Changing a helical minibinder against a Kocuria DUF3892 protein

A valine, an oily side chain beside a cluster of arginines, marks this site on the target, a DUF3892 domain-containing protein from Kocuria. The binder is a 90-residue minibinder. Every complex described here is a computed model, and every outcome is a prediction drawn from those models rather than a measurement.

Target sequence: MTDQRPVTGVRTDPLGNIVALCNPAEVWSPRSTTRIIRDIESGVHLYYVPGSSGQLRVRVVSAGCEKRLWAAPEDTVCNNLHDLPSV

Starting binder: RARVLRTQRRRIRQAKKLKKAGKKKEAEQLFEKMVSFTHQNMQKAKNDLRAARAKAAKGSKAGAKEAAETVAFMKKIERLMDKFLDAYFQ

This is the structural model for those sequences.
């Protein structure tokens, strides 16, 4: 897999749920979380959050029937996608 | 560039036919071929965009126009790949 997409921002709904990932420098942006989940699960694209201490891969996590996007360092429970600016 | 978009459109139709016919192995082969094709052509378009933007930065109006056309082309590739995935995963 050589098609990796850097994520630099998010869009949230009024409840604070992430509904899209963004990078204004990229033509795929903005992209809904529904499509990004399919991208990741099908292996068509990989997404990551750039950082000075390393890149955080965006992954799909499941809670019951619900799927969410998640990016966190190993051994953490906080979703660092919420730390990205709203765009 | 028209040839790339024609190929994507043809493969969208092929994906719909294979899925309706229940031909799972053939659909998977088409999926792999379409992903590779789309990736290769998007990478070439990214290279063209970088070159066009370098010209535009030097004041070239032709470079700026090429960059805008290349972005529009890349968006079409992306949209058609999404339509393919919609057909494949429906």
């Amino acid at each position: 897999m050589t098609d990796q997409r850097p994520v630099t921002g998010v869009r949230t709904d009024p409840l604070g749920n992430i509904v899209a990932l963004c990078n204004p420098a990229e033509v795929w942006s903005p992209r809904s979380t529904t499509r990004i989940i399919r991208d990741i699960e099908s292996g068509v694209h990989l997404y990551y959050v750039p950082g000075s201490s390393g890149q955080l891969r965006v992954r799909v996590v499941s809670a019951g029937c619900e799927k969410r996007l998640w990016a966190a360092p190993e051994d953490t429970v906080c979703n660092n996608l919420h730390d990205l600016p709203s765009v | 560039r028209a040839r790339v978009l024609r190929t994507q459109r043809r493969r969208i139709r092929q994906a719909k036919k294979l899925k309706k016919a229940g031909k799972k192995k053939e659909a998977e082969q088409l999926f792999e071929k379409m992903v590779s094709f789309t990736h290769q052509n998007m990478q070439k378009a990214k290279n063209d965009l970088r070159a066009a933007r370098a010209k535009a930065a030097k004041g070239s109006k032709a470079g700026a126009k090429e960059a805008a056309e290349t972005v529009a082309f890349m968006k079409k590739i992306e949209r058609l790949m999404d339509k393919f995935l919609d057909a494949y995963f429906q």

At the start, binder helix 3 lays acidic side chains against target Arg5, Arg31, Arg35 and Arg38, while helix 2 reaches target Asp3 and Val44. Each design is built on the best design so far and compared with it. Changed residues always belong to the binder.

Design 1. His39Ile replaces a helix 2 histidine that rests against target Asp3. The change is predicted to be very harmful, and the binder cannot be placed with confidence. In this setting, a hydrocarbon side chain may be a poor neighbour for the aspartate.

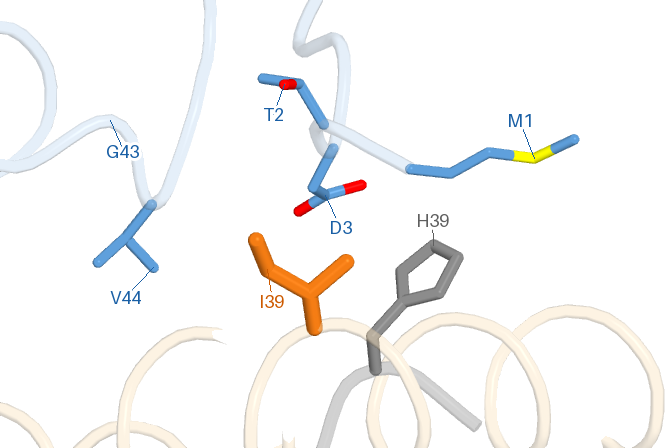
His39Ile near target Met1, Asp3 and Val44, with the old side chain gray, the new one orange and target residues blue. Each close-up shows one of several predicted models, with close polar atoms joined by dashes; the text counts only contacts that most of the models share.

Design 2. His39Asn alters the same contact with target Asp3, and Phe89Tyr adds a hydroxyl to a helix 3 ring lying on target Arg38 and Ser42. The pair is predicted to be harmful. Asn39 hydrogen-bonds to the backbone of target Met1 and Tyr89 keeps the ring's contacts. Binder Leu85 gains target Arg38, but binder Glu78 leaves target Trp28. These shifts do not clearly explain the loss.

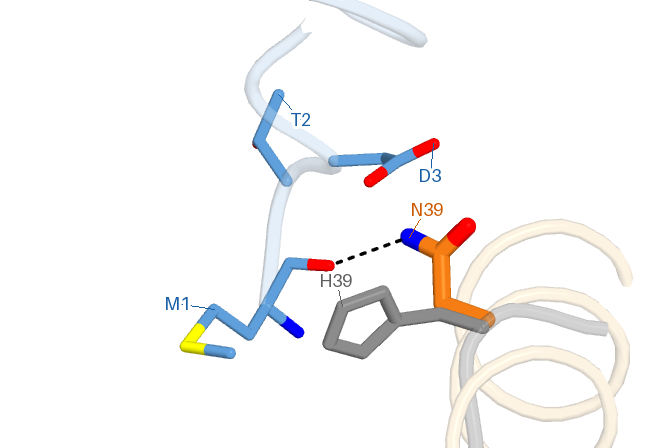
His39Asn beside target Met1, Thr2 and Asp3.

Design 3. Glu78Asp, Asp86Pro and Phe89His all fall in helix 3. Glu78 forms salt bridges with target Arg5 and Arg31, Asp86 does so with target Arg35 and Arg38, and Phe89 covers target Arg38 and Ser42. Together the changes are predicted to be strongly deleterious, leaving no reliable pose. The shorter acid may not reach its partners, and proline both removes a charge and tends to break helices.

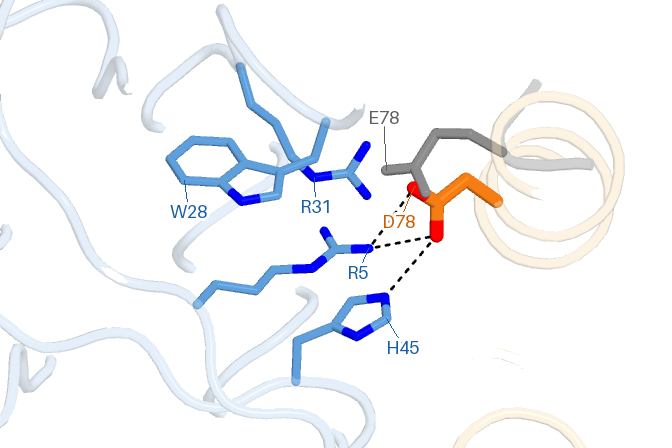
Glu78Asp among target Arg5, Trp28, Arg31 and His45.

Design 4. Lys75Asn shortens a residue touching target Val27, Glu78Ile removes the acid paired with target Arg5 and Arg31, and Phe89Arg replaces the ring on target Arg38. This set is predicted to be very harmful. No trustworthy complex emerges, plausibly because the binder offers less negative and more positive charge to an arginine-rich surface.

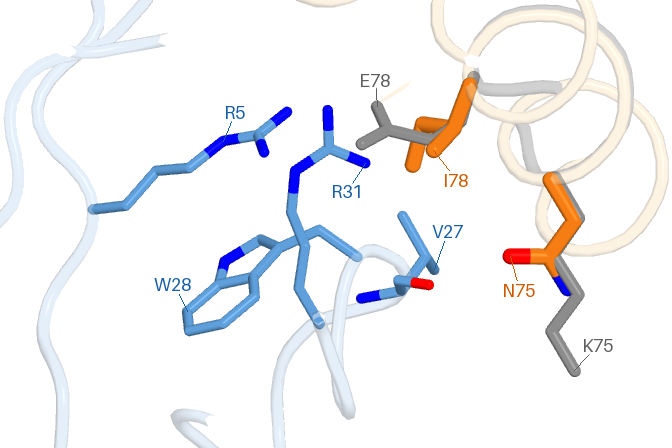
Glu78Ile and Lys75Asn, overlaid on the earlier pose, with target Arg5, Val27 and Arg31.

Design 5. Lys46Arg, in helix 2, and Met81Asp, in helix 3, change residues that only graze target Asp3 and Val44, respectively. The result is predicted to be severely deleterious, with the binder's position uncertain. A charge beside the nonpolar valine is a likely cost, though neither change is tested alone.

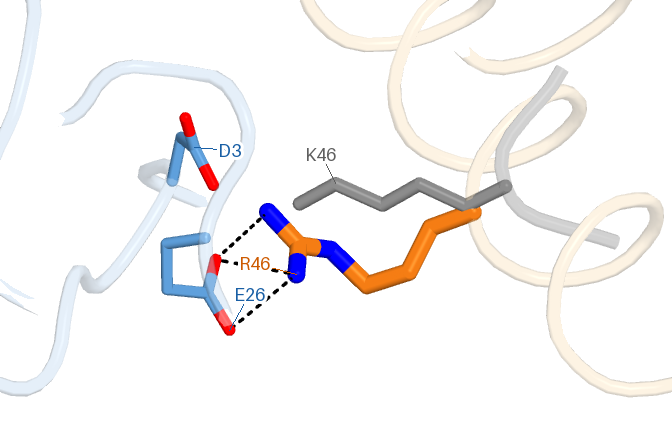
Lys46Arg near target Asp3 and Glu26.

Design 6. Glu32Asn, in helix 2, and Ala72Glu, in helix 3, affect residues with no lasting target contact. The pair is predicted to be neutral and is not kept. Neither new side chain engages the target, which probably explains the indifference.

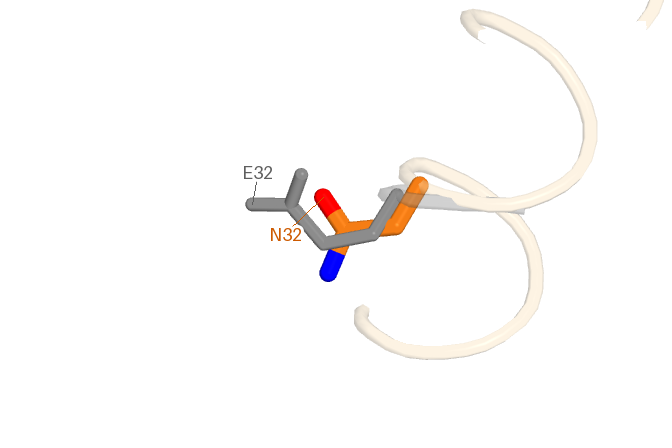
Glu32Asn, with no target residue close enough to draw.

Design 7. Phe31Val shrinks a helix 2 residue lying on target Val44, while Glu78Gln neutralizes the partner of target Arg5 and Arg31. The combination is predicted to be very harmful and yields no dependable pose. Lost charge, reduced cover of the valine or both could be responsible.

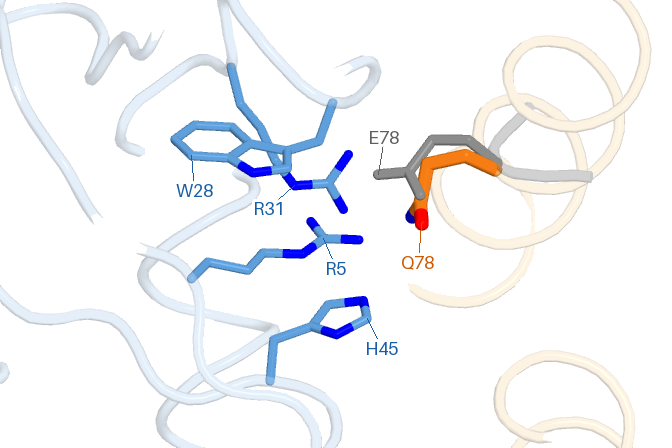
Glu78Gln, overlaid on the earlier pose, with target Arg5, Trp28 and Arg31.

Design 8. Asp82Lys reverses a helix 3 charge paired with target Arg31 and Arg35, and Phe89Leu replaces the ring on target Arg38 and Ser42. These changes are predicted to be strongly deleterious. The binder finds no convincing placement, perhaps because the arginines repel the lysine.

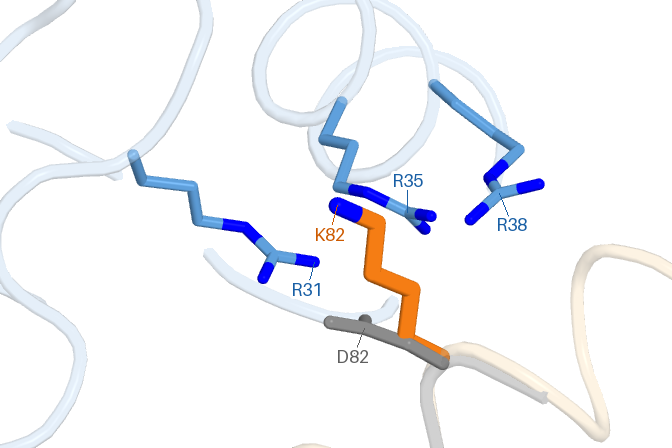
Asp82Lys, overlaid on the earlier pose, with target Arg31, Arg35 and Arg38.

Design 9. Ala87Val enlarges a helix 3 residue with no regular target partner, and Phe89His makes the ring on target Arg38 and Ser42 polar. The pair is predicted to be beneficial, giving a new best design so far. His89 stays against the arginine and hydrogen-bonds to the serine, while Val87 remains out of contact. Binder Val71 and Met81 settle onto target Val27 and Val44, although some contacts lapse, including the salt bridge from binder Asp86 to target Arg35. The hydrogen bond and added packing may account for the gain, but neither change is isolated.

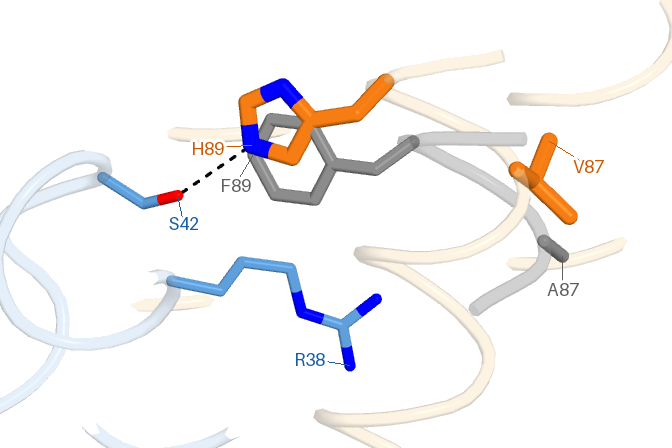
Phe89His and Ala87Val with target Arg38 and Ser42.

Design 10. Glu78Ala alone removes the acid bridging target Arg5 and Arg31. It is predicted to be very harmful, and no reliable complex remains. This suggests that these salt bridges anchor the binder, consistent with the losses in designs 3, 4 and 7.

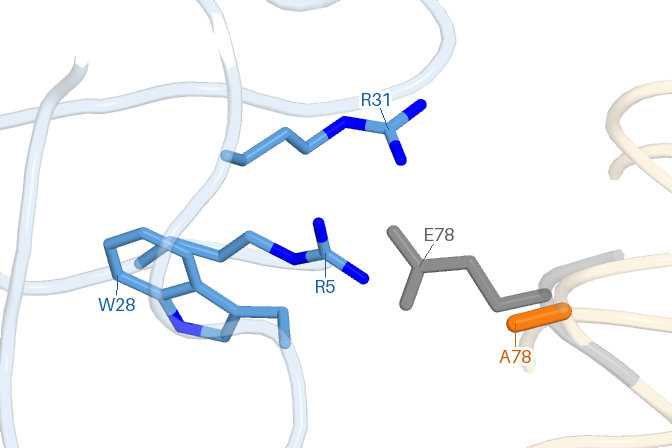
Glu78Ala, overlaid on the earlier pose, with target Arg5, Trp28 and Arg31.

Design 11. Phe31His and Met81Phe both replace residues resting on target Val44. The outcome is predicted to be strongly deleterious, with no settled pose. A more polar ring on one side and a stiffer, larger group on the other may spoil the fit around the valine.

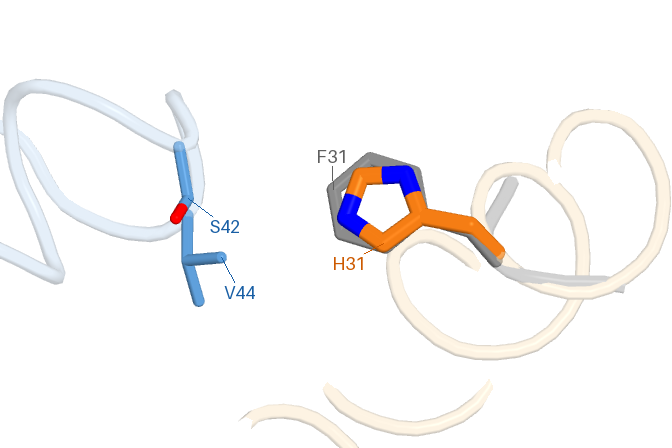
Phe31His, overlaid on the earlier pose, with target Ser42 and Val44.

Design 12. His39Ile, Gln43His and Met81Phe come together. His39 now touches target Asp3 and hydrogen-bonds to the backbone of target Met1 and Val44; Gln43 brushes that methionine, and Met81 meets that valine. The trio is predicted to be very harmful and cannot be confidently positioned. Lost hydrogen bonds or crowding at the valine could explain this.

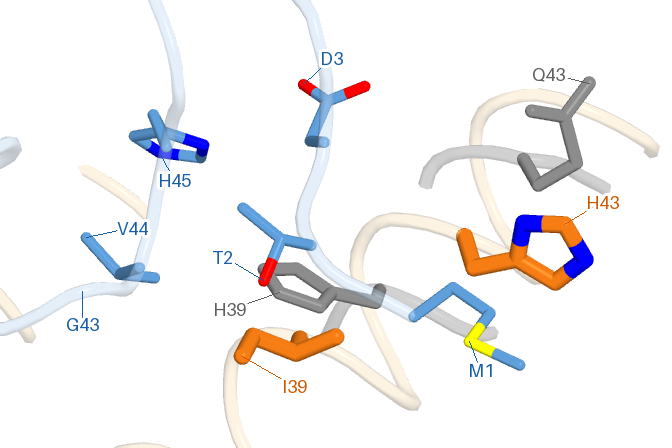
His39Ile and Gln43His near target Met1, Asp3 and Val44.

Design 13. Met74Val, Glu78Ala and Leu85Tyr change helix 3 where it meets, in turn, target Val27, target Arg5 and Arg31, and target Arg38 and Val44. This design is predicted to be severely deleterious, its pose unresolved. Given design 10, losing the glutamate may suffice, so little is learned about the other changes.

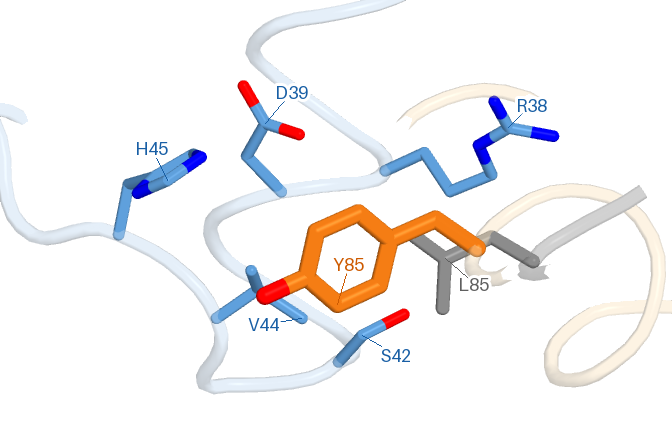
Leu85Tyr, overlaid on the earlier pose, with target Arg38, Ser42 and Val44.

Design 14. Gln43His, by itself, replaces the helix 2 glutamine that brushes target Met1. It is predicted to be helpful and is carried forward. His43 makes fuller contact with the methionine, probably because a flat ring offers a better packing surface than a flexible amide.

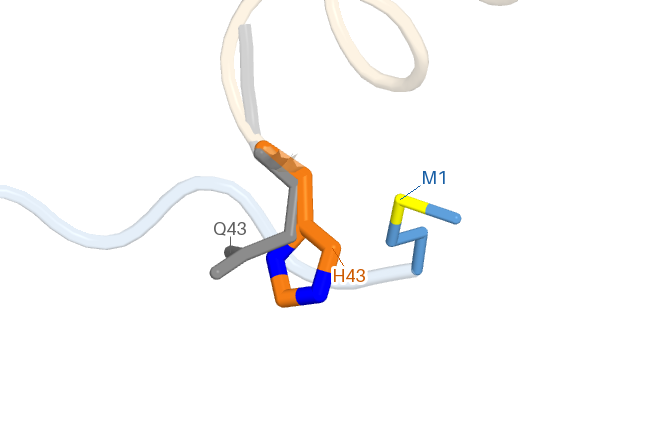
Gln43His beside target Met1.

Design 15. Met81Phe alone puts a ring where methionine touches target Val44. The change is predicted to be very harmful, with no credible placement. The ring may lack room while binder Phe31 also occupies the valine.

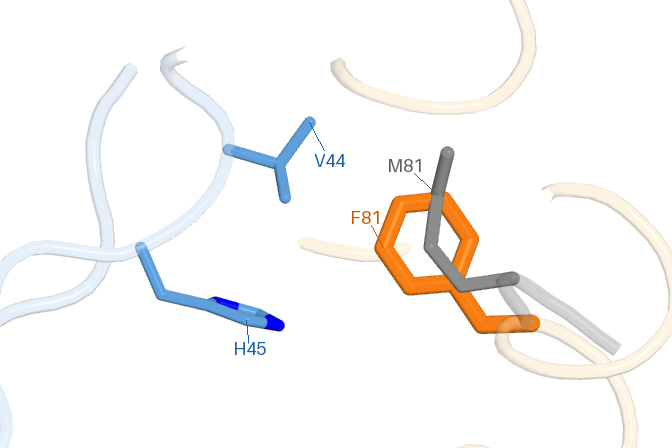
Met81Phe beside target Val44 and His45.

Design 16. Gln29Ala trims a helix 2 residue with no consistent target contact, and Phe31Arg replaces the ring on target Val44. The pair is predicted to be strongly deleterious. The new arginine leaves the valine and hydrogen-bonds to the backbone of target Ser42. Binder Lys46 gains a salt bridge to target Asp3, but binder Glu78 approaches the like-charged target Asp39. Lost nonpolar packing may outweigh the new polar contacts.

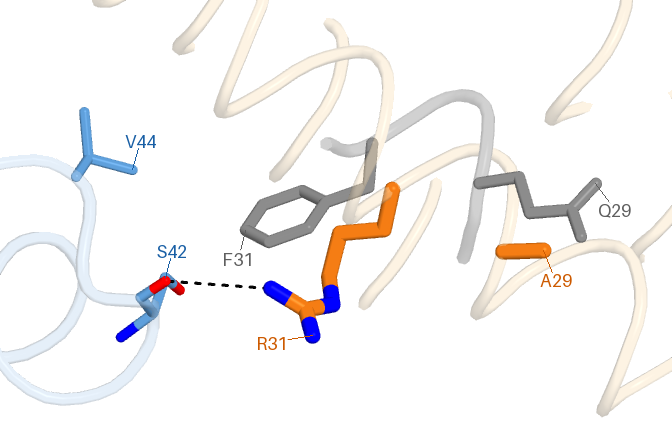
Phe31Arg and Gln29Ala with target Ser42 and Val44.

Design 17. Phe31Arg, His39Ile and Met81Phe all change residues that contact target Val44, with His39 also touching target Asp3. Together they are predicted to be beneficial, and this becomes the best design so far. Binder Val35, Thr38, Ile39 and Phe81 now surround the valine, and Ile39 also meets target Met1. Binder Arg31 only grazes target Ser42, binder Leu85 leaves the valine, and binder His89 loses its contacts. This design differs from design 12 only by Phe31Arg, so that change makes the difference in this background. Removing one ring probably frees room for a new nonpolar cluster.

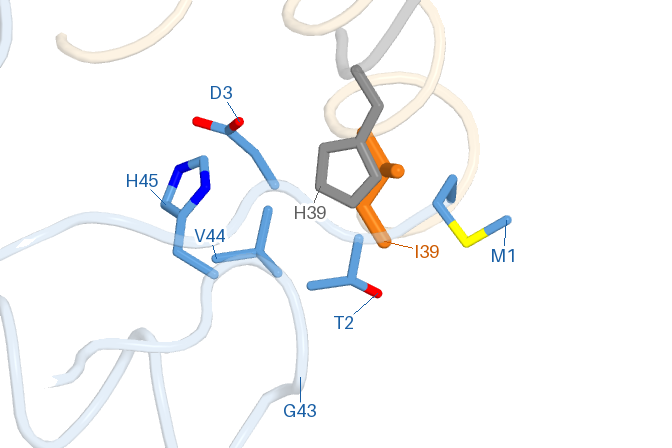
His39Ile near target Met1, Asp3, Val44 and His45.

Design 18. Phe81Leu reduces the side chain on target Val44, and Asp86Asn neutralizes the partner of target Arg35 and Arg38. The two are predicted to be very harmful, leaving the pose in doubt. Looser packing and lost salt bridges may both contribute.

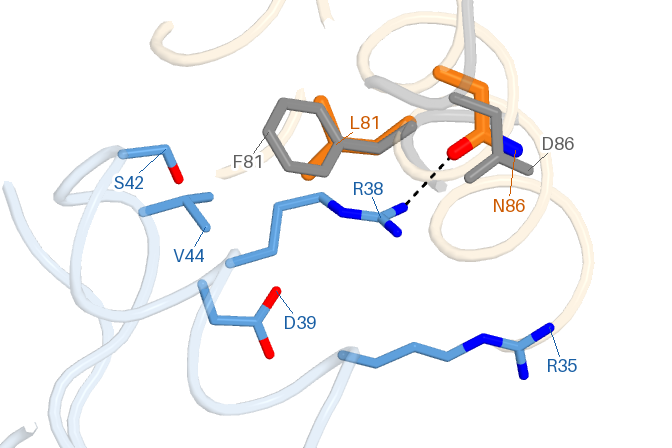
Phe81Leu and Asp86Asn with target Arg35, Arg38 and Val44.

Design 19. Lys46Glu reverses the charge that pairs with target Asp3. It is predicted to be strongly deleterious. No dependable complex forms, most likely because attraction to the aspartate becomes repulsion.

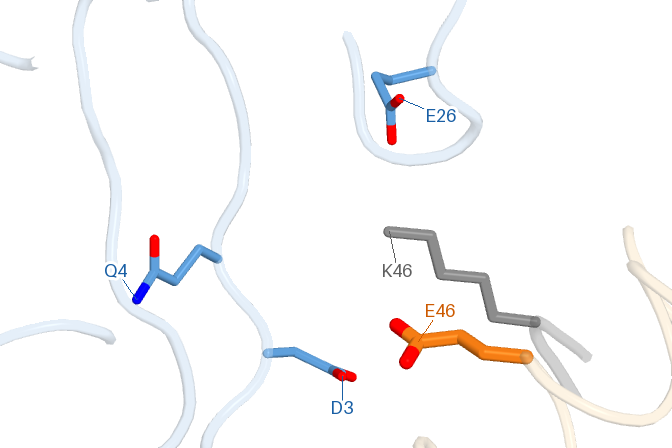
Lys46Glu near target Asp3, Gln4 and Glu26.

Design 17 is the best overall and is predicted to bind far better than the start, with a confidently modelled interface. It carries Phe31Arg, His39Ile, Gln43His, Met81Phe, Ala87Val and Phe89His.

Final binder: RARVLRTQRRRIRQAKKLKKAGKKKEAEQLREKMVSFTIQNMHKAKNDLRAARAKAAKGSKAGAKEAAETVAFMKKIERLFDKFLDVYHQ

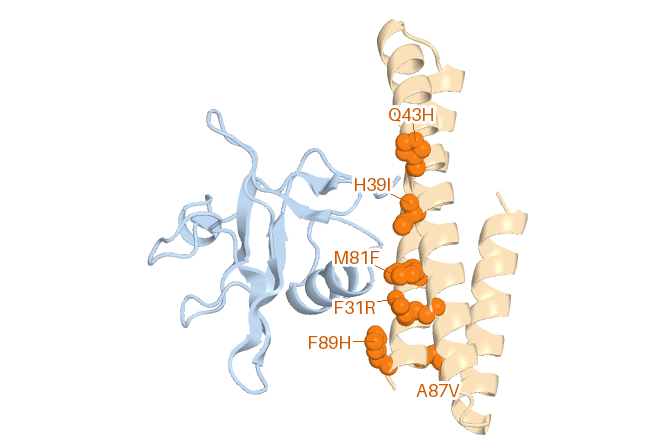
The final complex, with the target pale blue, the binder pale orange and side chains that differ from the start as orange spheres.

The predictions favor an acidic face on binder helix 3, with Glu78, Asp82 and Asp86 meeting the target's arginines, and a positive Lys46 opposite target Asp3. Single changes support Glu78 and Lys46, while the evidence for the two aspartates comes from combinations. They also favor nonpolar cover: binder Val35, Thr38, Ile39 and Phe81 around target Val44, and binder Val71, Met74 and Lys75 against target Val27. Histidine is preferred to glutamine at binder position 43. Avoid removing or reversing the paired charges, and treat binder positions 31, 39 and 81 as a unit, since Ile39 and Phe81 are favored here only together and with Phe31 replaced by arginine.